A minibinder against a DUF4158 domain-containing protein

The surface this binder covers has three parts. One is the start of the target chain, where acidic side chains sit among methionine, valine and leucine, and a short loop offers its backbone for hydrogen bonding. Beside it, a helix presents a phenylalanine, an arginine and a glutamine. The third is an alanine-rich helix at the end of the chain. Our target is a DUF4158 domain-containing protein from Streptosporangiales, and our binder is a minibinder of 94 residues. Every structure and outcome here comes from computational prediction, and none has been measured.

The target sequence is: MDELVEHWTVLDDELELVAGKRGGTRLGFALPLKHYTRHGRFPRGRAEFPDEVVAFVARQMKVPAAEFDSYQWTGSTIEYHRTRIREHLGFRGCSAQDAEKLTA

The starting design is: NEALEKAKRLVEKDRRKLEKLIGLPGGRELVRYAAKVAIRRAQALESIALENAKSKEEKREVKREMKEIFKEIDRLKREALKKAKKAEKARANQ

Predicted structure:
């Protein structure tokens, strides 16, 4: 519970990034975004996400967790998502990341 | 209801996190950000607590208790912002 809330709560600016996405695509954007934020690298596939993590994020996204299983780990969709995630994290202020590090 | 109890315990962590930010450069902005994070975490826990509630009565209890939690987070945010503003002014006078 503590790790879920600390690392897998979707924040307001992250909710904005997925506002136009639906179904498995919302999960396919949100889960790698949070993974990258925590680990500094993209996940290698579905297996890196425990089912309880997927369920927790899916609840917040208002999407059935099972839709994540349809997300493709190769192709133009995932590459577009990774580009958007890198851009977002490049524009994110250092102060926001510093607050999380200092209060962890 | 484990999620509700977690939300209650989390408020004390939120207080301590906000206090650490008060004296830092840009402390007001850091406080605002940390309070937004605290609110989102409480909202995620409220959603779980409502799903786990076994009766209409328990759901009403969750809503009532979560309302108090959100009020307390807002109070902590306001207090921390006041202190961060004072700290900012003290640094400007050096």
């Amino acid at each position: 519970m503590d790790e879920l809330v600390e690392h897998w709560t979707v924040l307001d600016d992250e909710l904005e990034l997925v506002a136009g996405k639906r179904g498995g695509t919302r999960l396919g954007f949100a889960l790698p975004l949070k993974h990258y934020t925590r680990h500094g690298r993209f996940p290698r596939g579905r297996a890196e996400f425990p089912d309880e993590v997927v369920a927790f994020v899916a609840r917040q996204m208002k999407v059935p967790a099972a839709e994540f299983d349809s997300y493709q780990w190769t192709g133009s969709t995932i590459e577009y998502h990774r580009t958007r995630i890198r851009e977002h994290l490049g524009f994110r202020g250092c102060s926001a990341q510093d607050a999380e590090k200092l209060t962890a | 209801n484990e999620a509700l109890e977690k939300a209650k315990r989390l408020v004390e962590k939120d207080r301590r996190k906000l206090e650490k930010l008060i004296g830092l450069p840009g402390g007001r902005e850091l406080v605002r950000y940390a309070a937004k994070v605290a609110i989102r975490r409480a909202q995620a826990l409220e959603s779980i607590a409502l799903e786990n509630a076994k009766s209409k009565e328990e759901k009403r209890e969750v809503k009532r208790e979560m309302k108090e939690i959100f009020k307390e987070i807002d109070r902590l945010k306001r207090e921390a912002l006041k202190k961060a503003k004072k700290a900012e002014k003290a640094r400007a006078n050096q």

Two binder helices form the interface. The first reaches both ends of the target chain, while the second runs across all three parts of the site. Each variant carries one mutation and is compared with the best design so far, which at first is the starting design.

We begin in the binder's second helix, with R to I at position 41. The arginine lies against target V5, E6 and T9 and donates a hydrogen bond to the backbone of E6. Predicted binding is far weaker. The variant cannot be placed reliably on the target, so we have no new contacts to read, but a short, branched hydrocarbon probably lacks the reach needed here, and it cannot make the hydrogen bond.

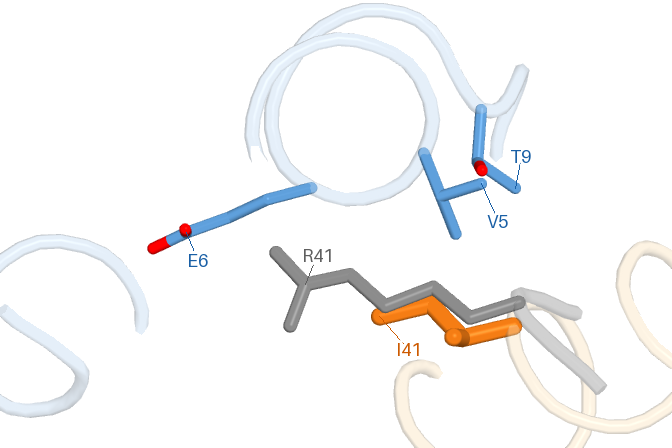
R to I at binder position 41, with the old side chain in gray, the new one in orange, and target V5, E6 and T9 in blue. Throughout, dashed lines are the polar contacts of just the one model drawn; the text goes by what most predictions agree on, which may be fewer bonds.

Now take K to Y at position 20, in the first helix, where the lysine only grazes target L102. This variant is expected to be a much weaker binder. Its placement is uncertain, and so slight an original contact does not explain the loss.

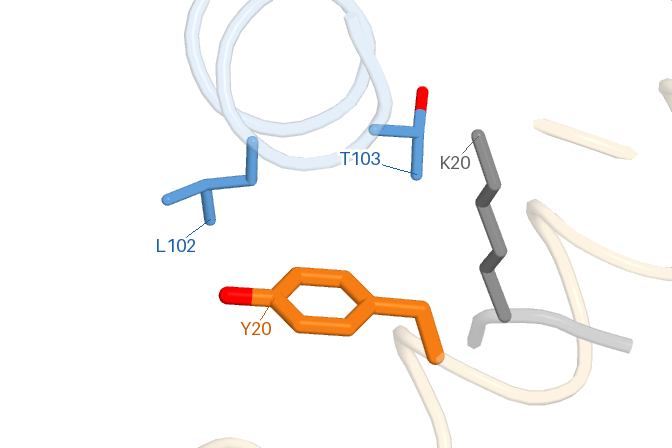
K to Y at binder position 20, near target L102 and T103.

Back in the second helix, we have A to I at position 44. The alanine's methyl group rests on target F56. The mutation is predicted to be deleterious, and no dependable bound structure emerges. Perhaps the helix sits too close to the target here to fit an isoleucine.

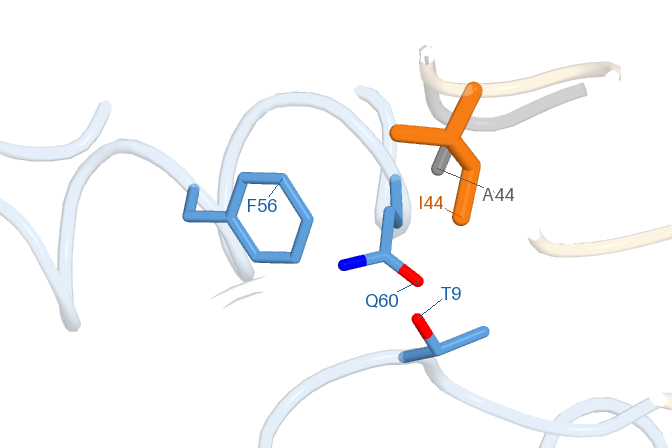
A to I at binder position 44, with target T9, F56 and Q60.

Consider R to T at position 40, on the same helix. This arginine lies along target D12 and L15, forms a salt bridge with D12, and hydrogen bonds to Q60 and the backbone of V10. The variant is predicted to bind far worse, with no settled position on the target. Threonine is polar too, but presumably too short to span those partners.

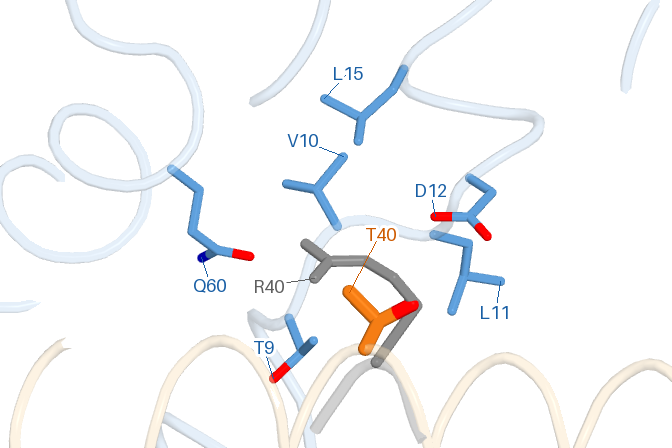
R to T at binder position 40, with target T9 through D12, L15 and Q60.

Two turns along comes I to F at position 48, where the isoleucine meets target F56. The result is a poorer predicted binder whose docking is unclear. Pairing two aromatic rings can be favorable, but there may be too little room for it here.

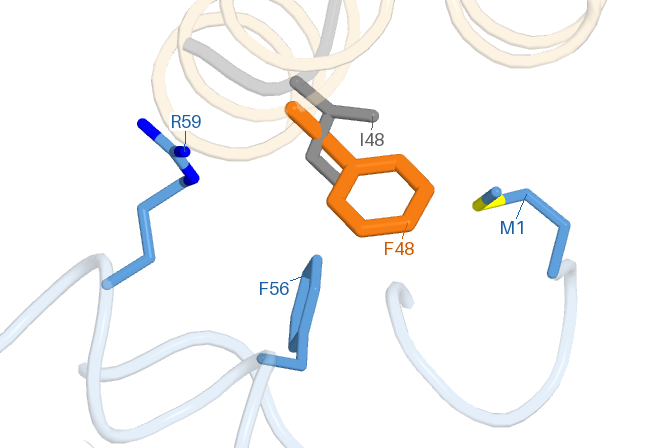
I to F at binder position 48, among target M1, F56 and R59.

With R to G at position 40, we again replace the arginine that links target V10, D12, L15 and Q60. Predicted binding is much weaker, and the complex is too uncertain to interpret. Glycine has no side chain to make those links, and it may also loosen the helix.

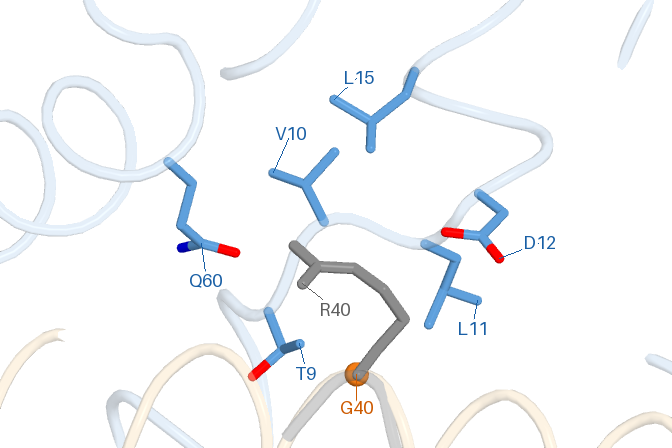
R to G at binder position 40, facing target V10, D12, L15 and Q60.

Further down the second helix is E to H at position 51. The glutamate forms a salt bridge with target R59. This mutation is predicted to be strongly deleterious. We have no trustworthy arrangement to inspect, but histidine is mostly uncharged at neutral pH, so the lost charge pair is a likely cause. The starting design is still the best design so far.

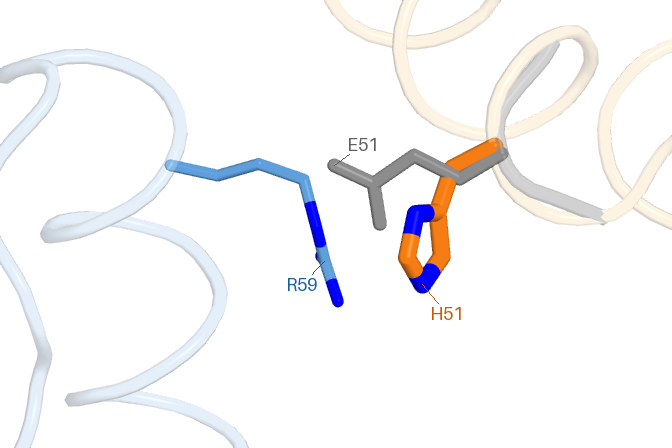
E to H at binder position 51, laid onto the earlier design's pose beside target R59.

In the first helix, we come to K to V at position 6. The lysine touches target M1 and makes a salt bridge with target D2. This variant is expected to be a stronger binder, and V6 is carried forward. Valine still touches both residues, while binder R9 takes over the salt bridge with D2. The design plausibly gains a nonpolar partner for the methionine without giving up a charge pair.

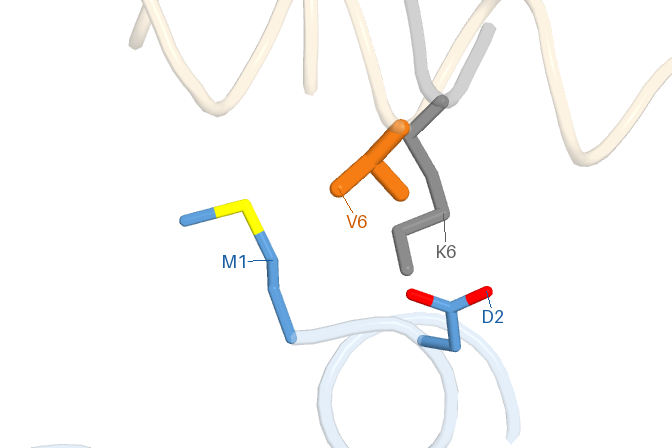
K to V at binder position 6, next to target M1 and D2.

On that background, take R to V at position 40. The arginine now contacts target T9 and L11 and still hydrogen bonds to Q60 and the V10 backbone. The variant is predicted to bind worse. Valine reaches only T9. Binder K36 picks up a salt bridge with target D12, and binder Y33 touches target A99, but these apparently do not make up for the hydrogen bonds.

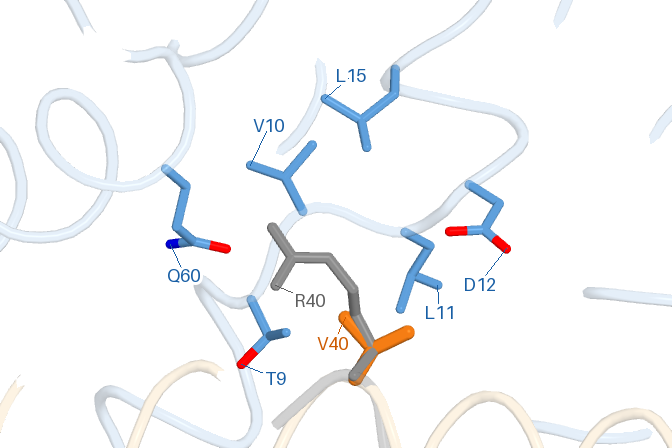
R to V at binder position 40, shown with target T9, V10, L11, D12 and Q60.

R to M at position 40 puts a long, flexible side chain in place of that same arginine, with its bonds to target V10 and Q60. Predicted binding is weaker. Methionine lies against target L11 and D12, and elsewhere binder L21 meets target L102 and binder Y33 meets target A99. Both hydrogen bonds are gone, though, which suggests that length is not enough without the arginine's polar tip.

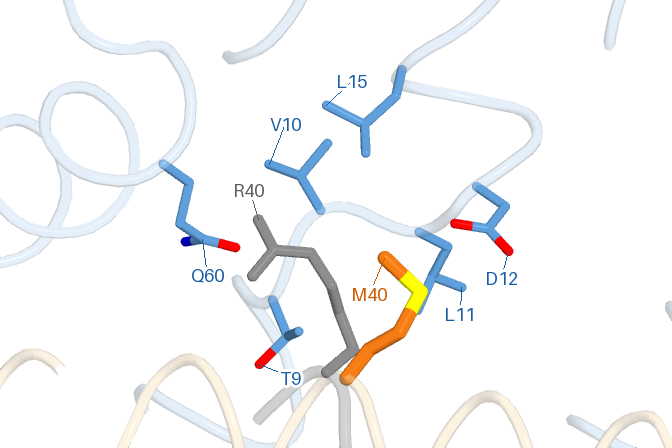
R to M at binder position 40, alongside target V10, L11, D12 and Q60.

Next is I to V at position 48. In the best design so far, this isoleucine sits against target F56 and R59. The variant is a far better predicted binder, so V48 joins V6. Valine keeps both partners, and the only added contact is between binder Y33 and target A99. That hardly explains so large a gain, although removing one carbon may let the helix seat more comfortably.

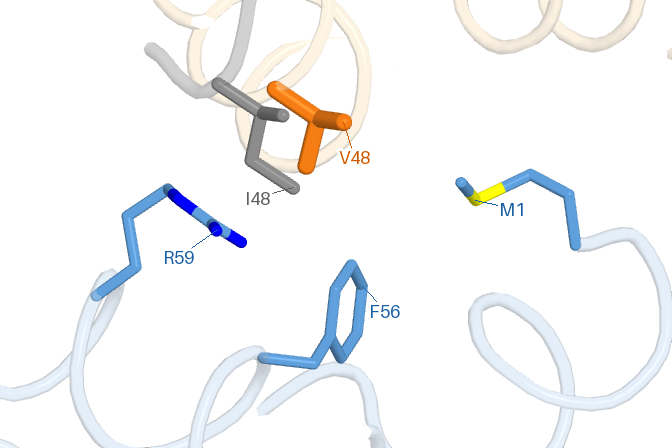
I to V at binder position 48, with target M1, F56 and R59.

We return to the first helix for V to L at position 6, where the valine touches target M1 and D2. The mutation is predicted to be neutral, and valine stays. Leucine has the same partners, while binder E2 loses its contact with M1. Either aliphatic side chain seems to serve.

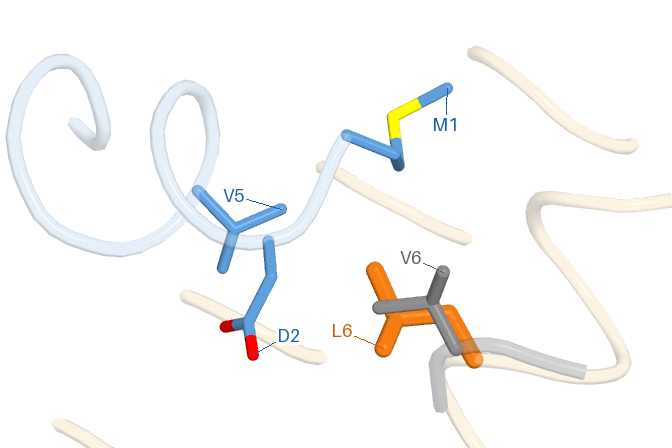
V to L at binder position 6, near target M1, D2 and V5.

Now consider R to I at position 40. Here the arginine runs along target D12 and L15, with hydrogen bonds to Q60 and the backbone of V10. The variant is predicted to bind far worse. Isoleucine merely brushes target T9, V10 and D12, and a new salt bridge from binder K36 to D12 does not rescue it. As before, the likely problem is the loss of reach and hydrogen bonding.

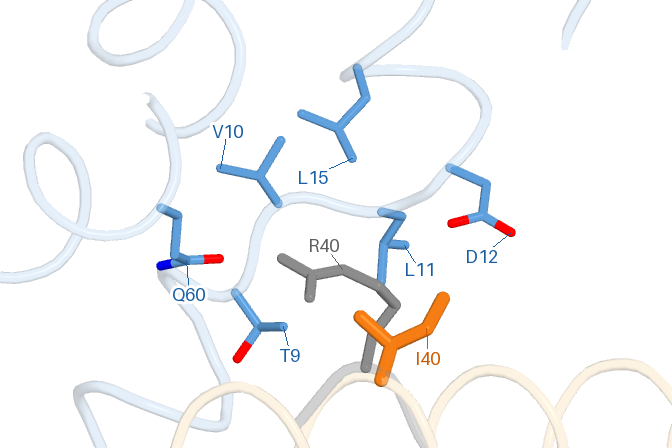
R to I at binder position 40, opposite target T9, V10, D12, L15 and Q60.

With V to M at position 48, we lengthen the side chain that rests on target F56 and R59. This is expected to be a weaker binder. Methionine keeps F56 but trades R59 for target M1, and binder L45 loses its own contact with M1. The longer chain may be crowding its neighbor, in keeping with valine ranking above isoleucine, and isoleucine above phenylalanine.

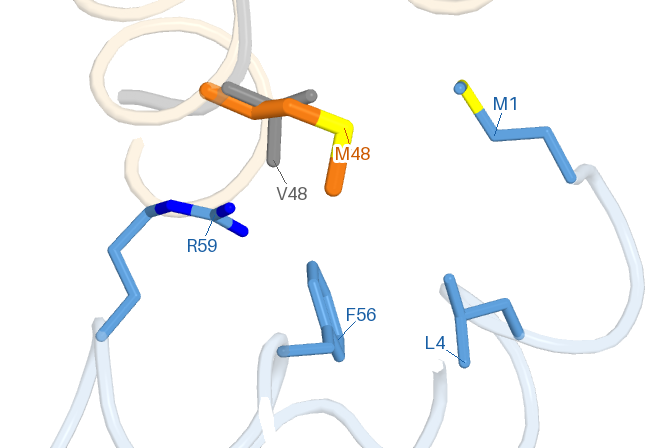
V to M at binder position 48, among target M1, L4, F56 and R59.

At the other end of the interface is L to Q at position 21, a first-helix leucine that leans on target T103. Predicted binding is about the same, and leucine is retained. Glutamine finds no lasting partner, and binder L30 comes away from target A99, so these contacts probably contribute little.

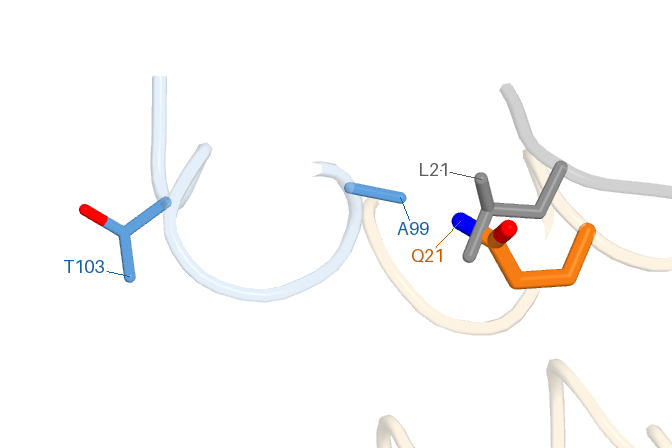
L to Q at binder position 21, near target A99 and T103.

In the second helix, take S to L at position 47. The serine only just reaches target R59. This mutation is predicted to be beneficial, and L47 is carried forward with V6 and V48. Leucine settles against target R59 and Q60. Both have polar tips on hydrocarbon stems, and covering those stems is a plausible source of the gain.

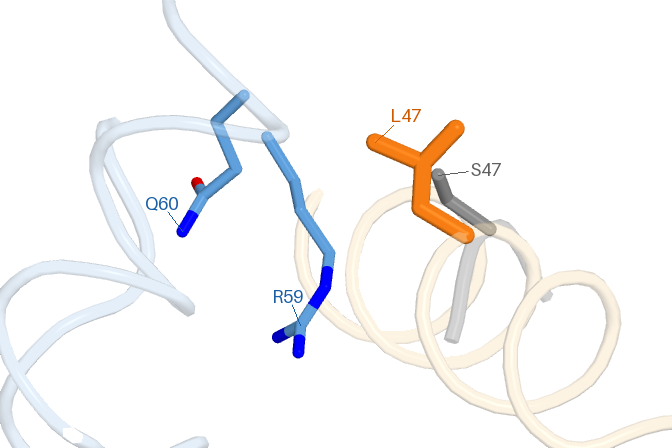
S to L at binder position 47, beside target R59 and Q60.

K to F at position 20 revisits the lysine that skims target L102. The variant is predicted to bind about equally well, so lysine remains. The ring makes no more of L102 than lysine did. Tyrosine here was strongly deleterious in the predictions for the starting design, and the contacts do not explain the difference.

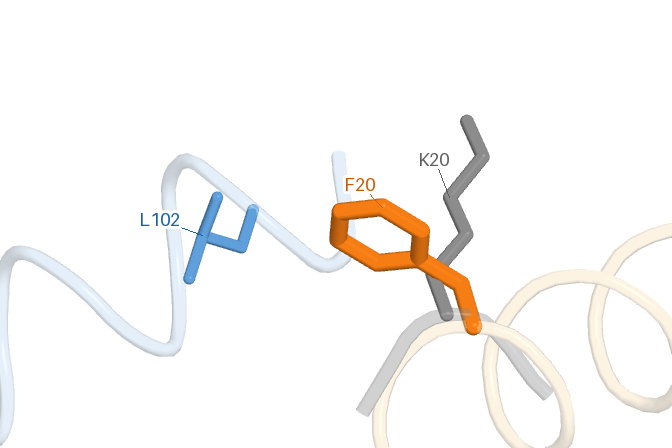
K to F at binder position 20, with target L102.

Next door is L to P at position 21, where the leucine now touches target L102 and T103. The change is predicted to be neutral and is not kept. Proline holds no consistent contact with the target, and binder E2 loses touch with target M1. Proline usually disrupts a helix, but may be tolerated because this one is about to end. As with glutamine, the leucine's contacts look dispensable.

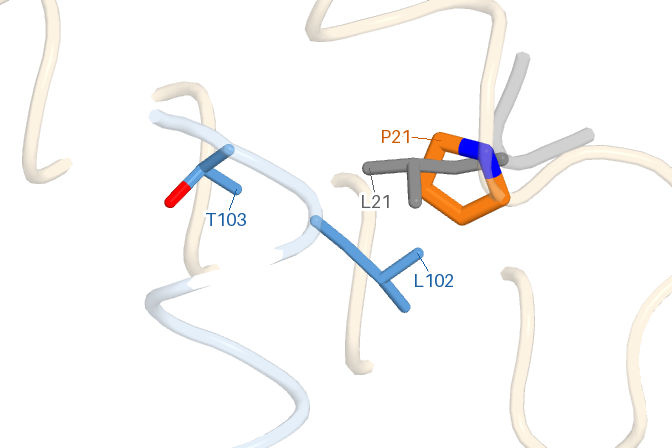
L to P at binder position 21, near target L102 and T103.

The best design overall therefore carries K to V at position 6, S to L at position 47 and I to V at position 48. It is a far better predicted binder than the start, and its interface is modelled with confidence.

Its sequence is: NEALEVAKRLVEKDRRKLEKLIGLPGGRELVRYAAKVAIRRAQALELVALENAKSKEEKREVKREMKEIFKEIDRLKREALKKAKKAEKARANQ

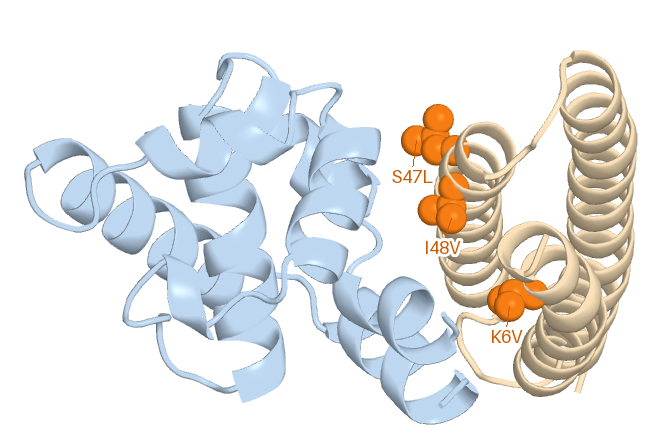
The final complex, with the target in pale blue, the binder in pale orange, and the mutated side chains V6, L47 and V48 as orange spheres.

So what does this target want from a binder? The predictions favor a second helix with three charged anchors. Arginine at position 40 ties the target's V10 backbone to its Q60, and it outperforms threonine, glycine, valine, methionine and isoleucine. Arginine at 41 lies over target V5 and T9, and glutamate at 51 pairs with target R59, though the case for each of these rests on one substitution.

Around target F56, the predictions favor small nonpolar side chains, alanine at binder position 44 and valine at 48, while position 47 has room for a leucine over target R59 and Q60. At binder position 6 they favor valine or leucine against target M1, with binder R9 supplying the charge for target D2. Position 21 appears tolerant, and an aromatic ring at 20 brings no predicted gain. The changes to avoid, by these predictions, are removing the charged anchors and adding bulk against F56.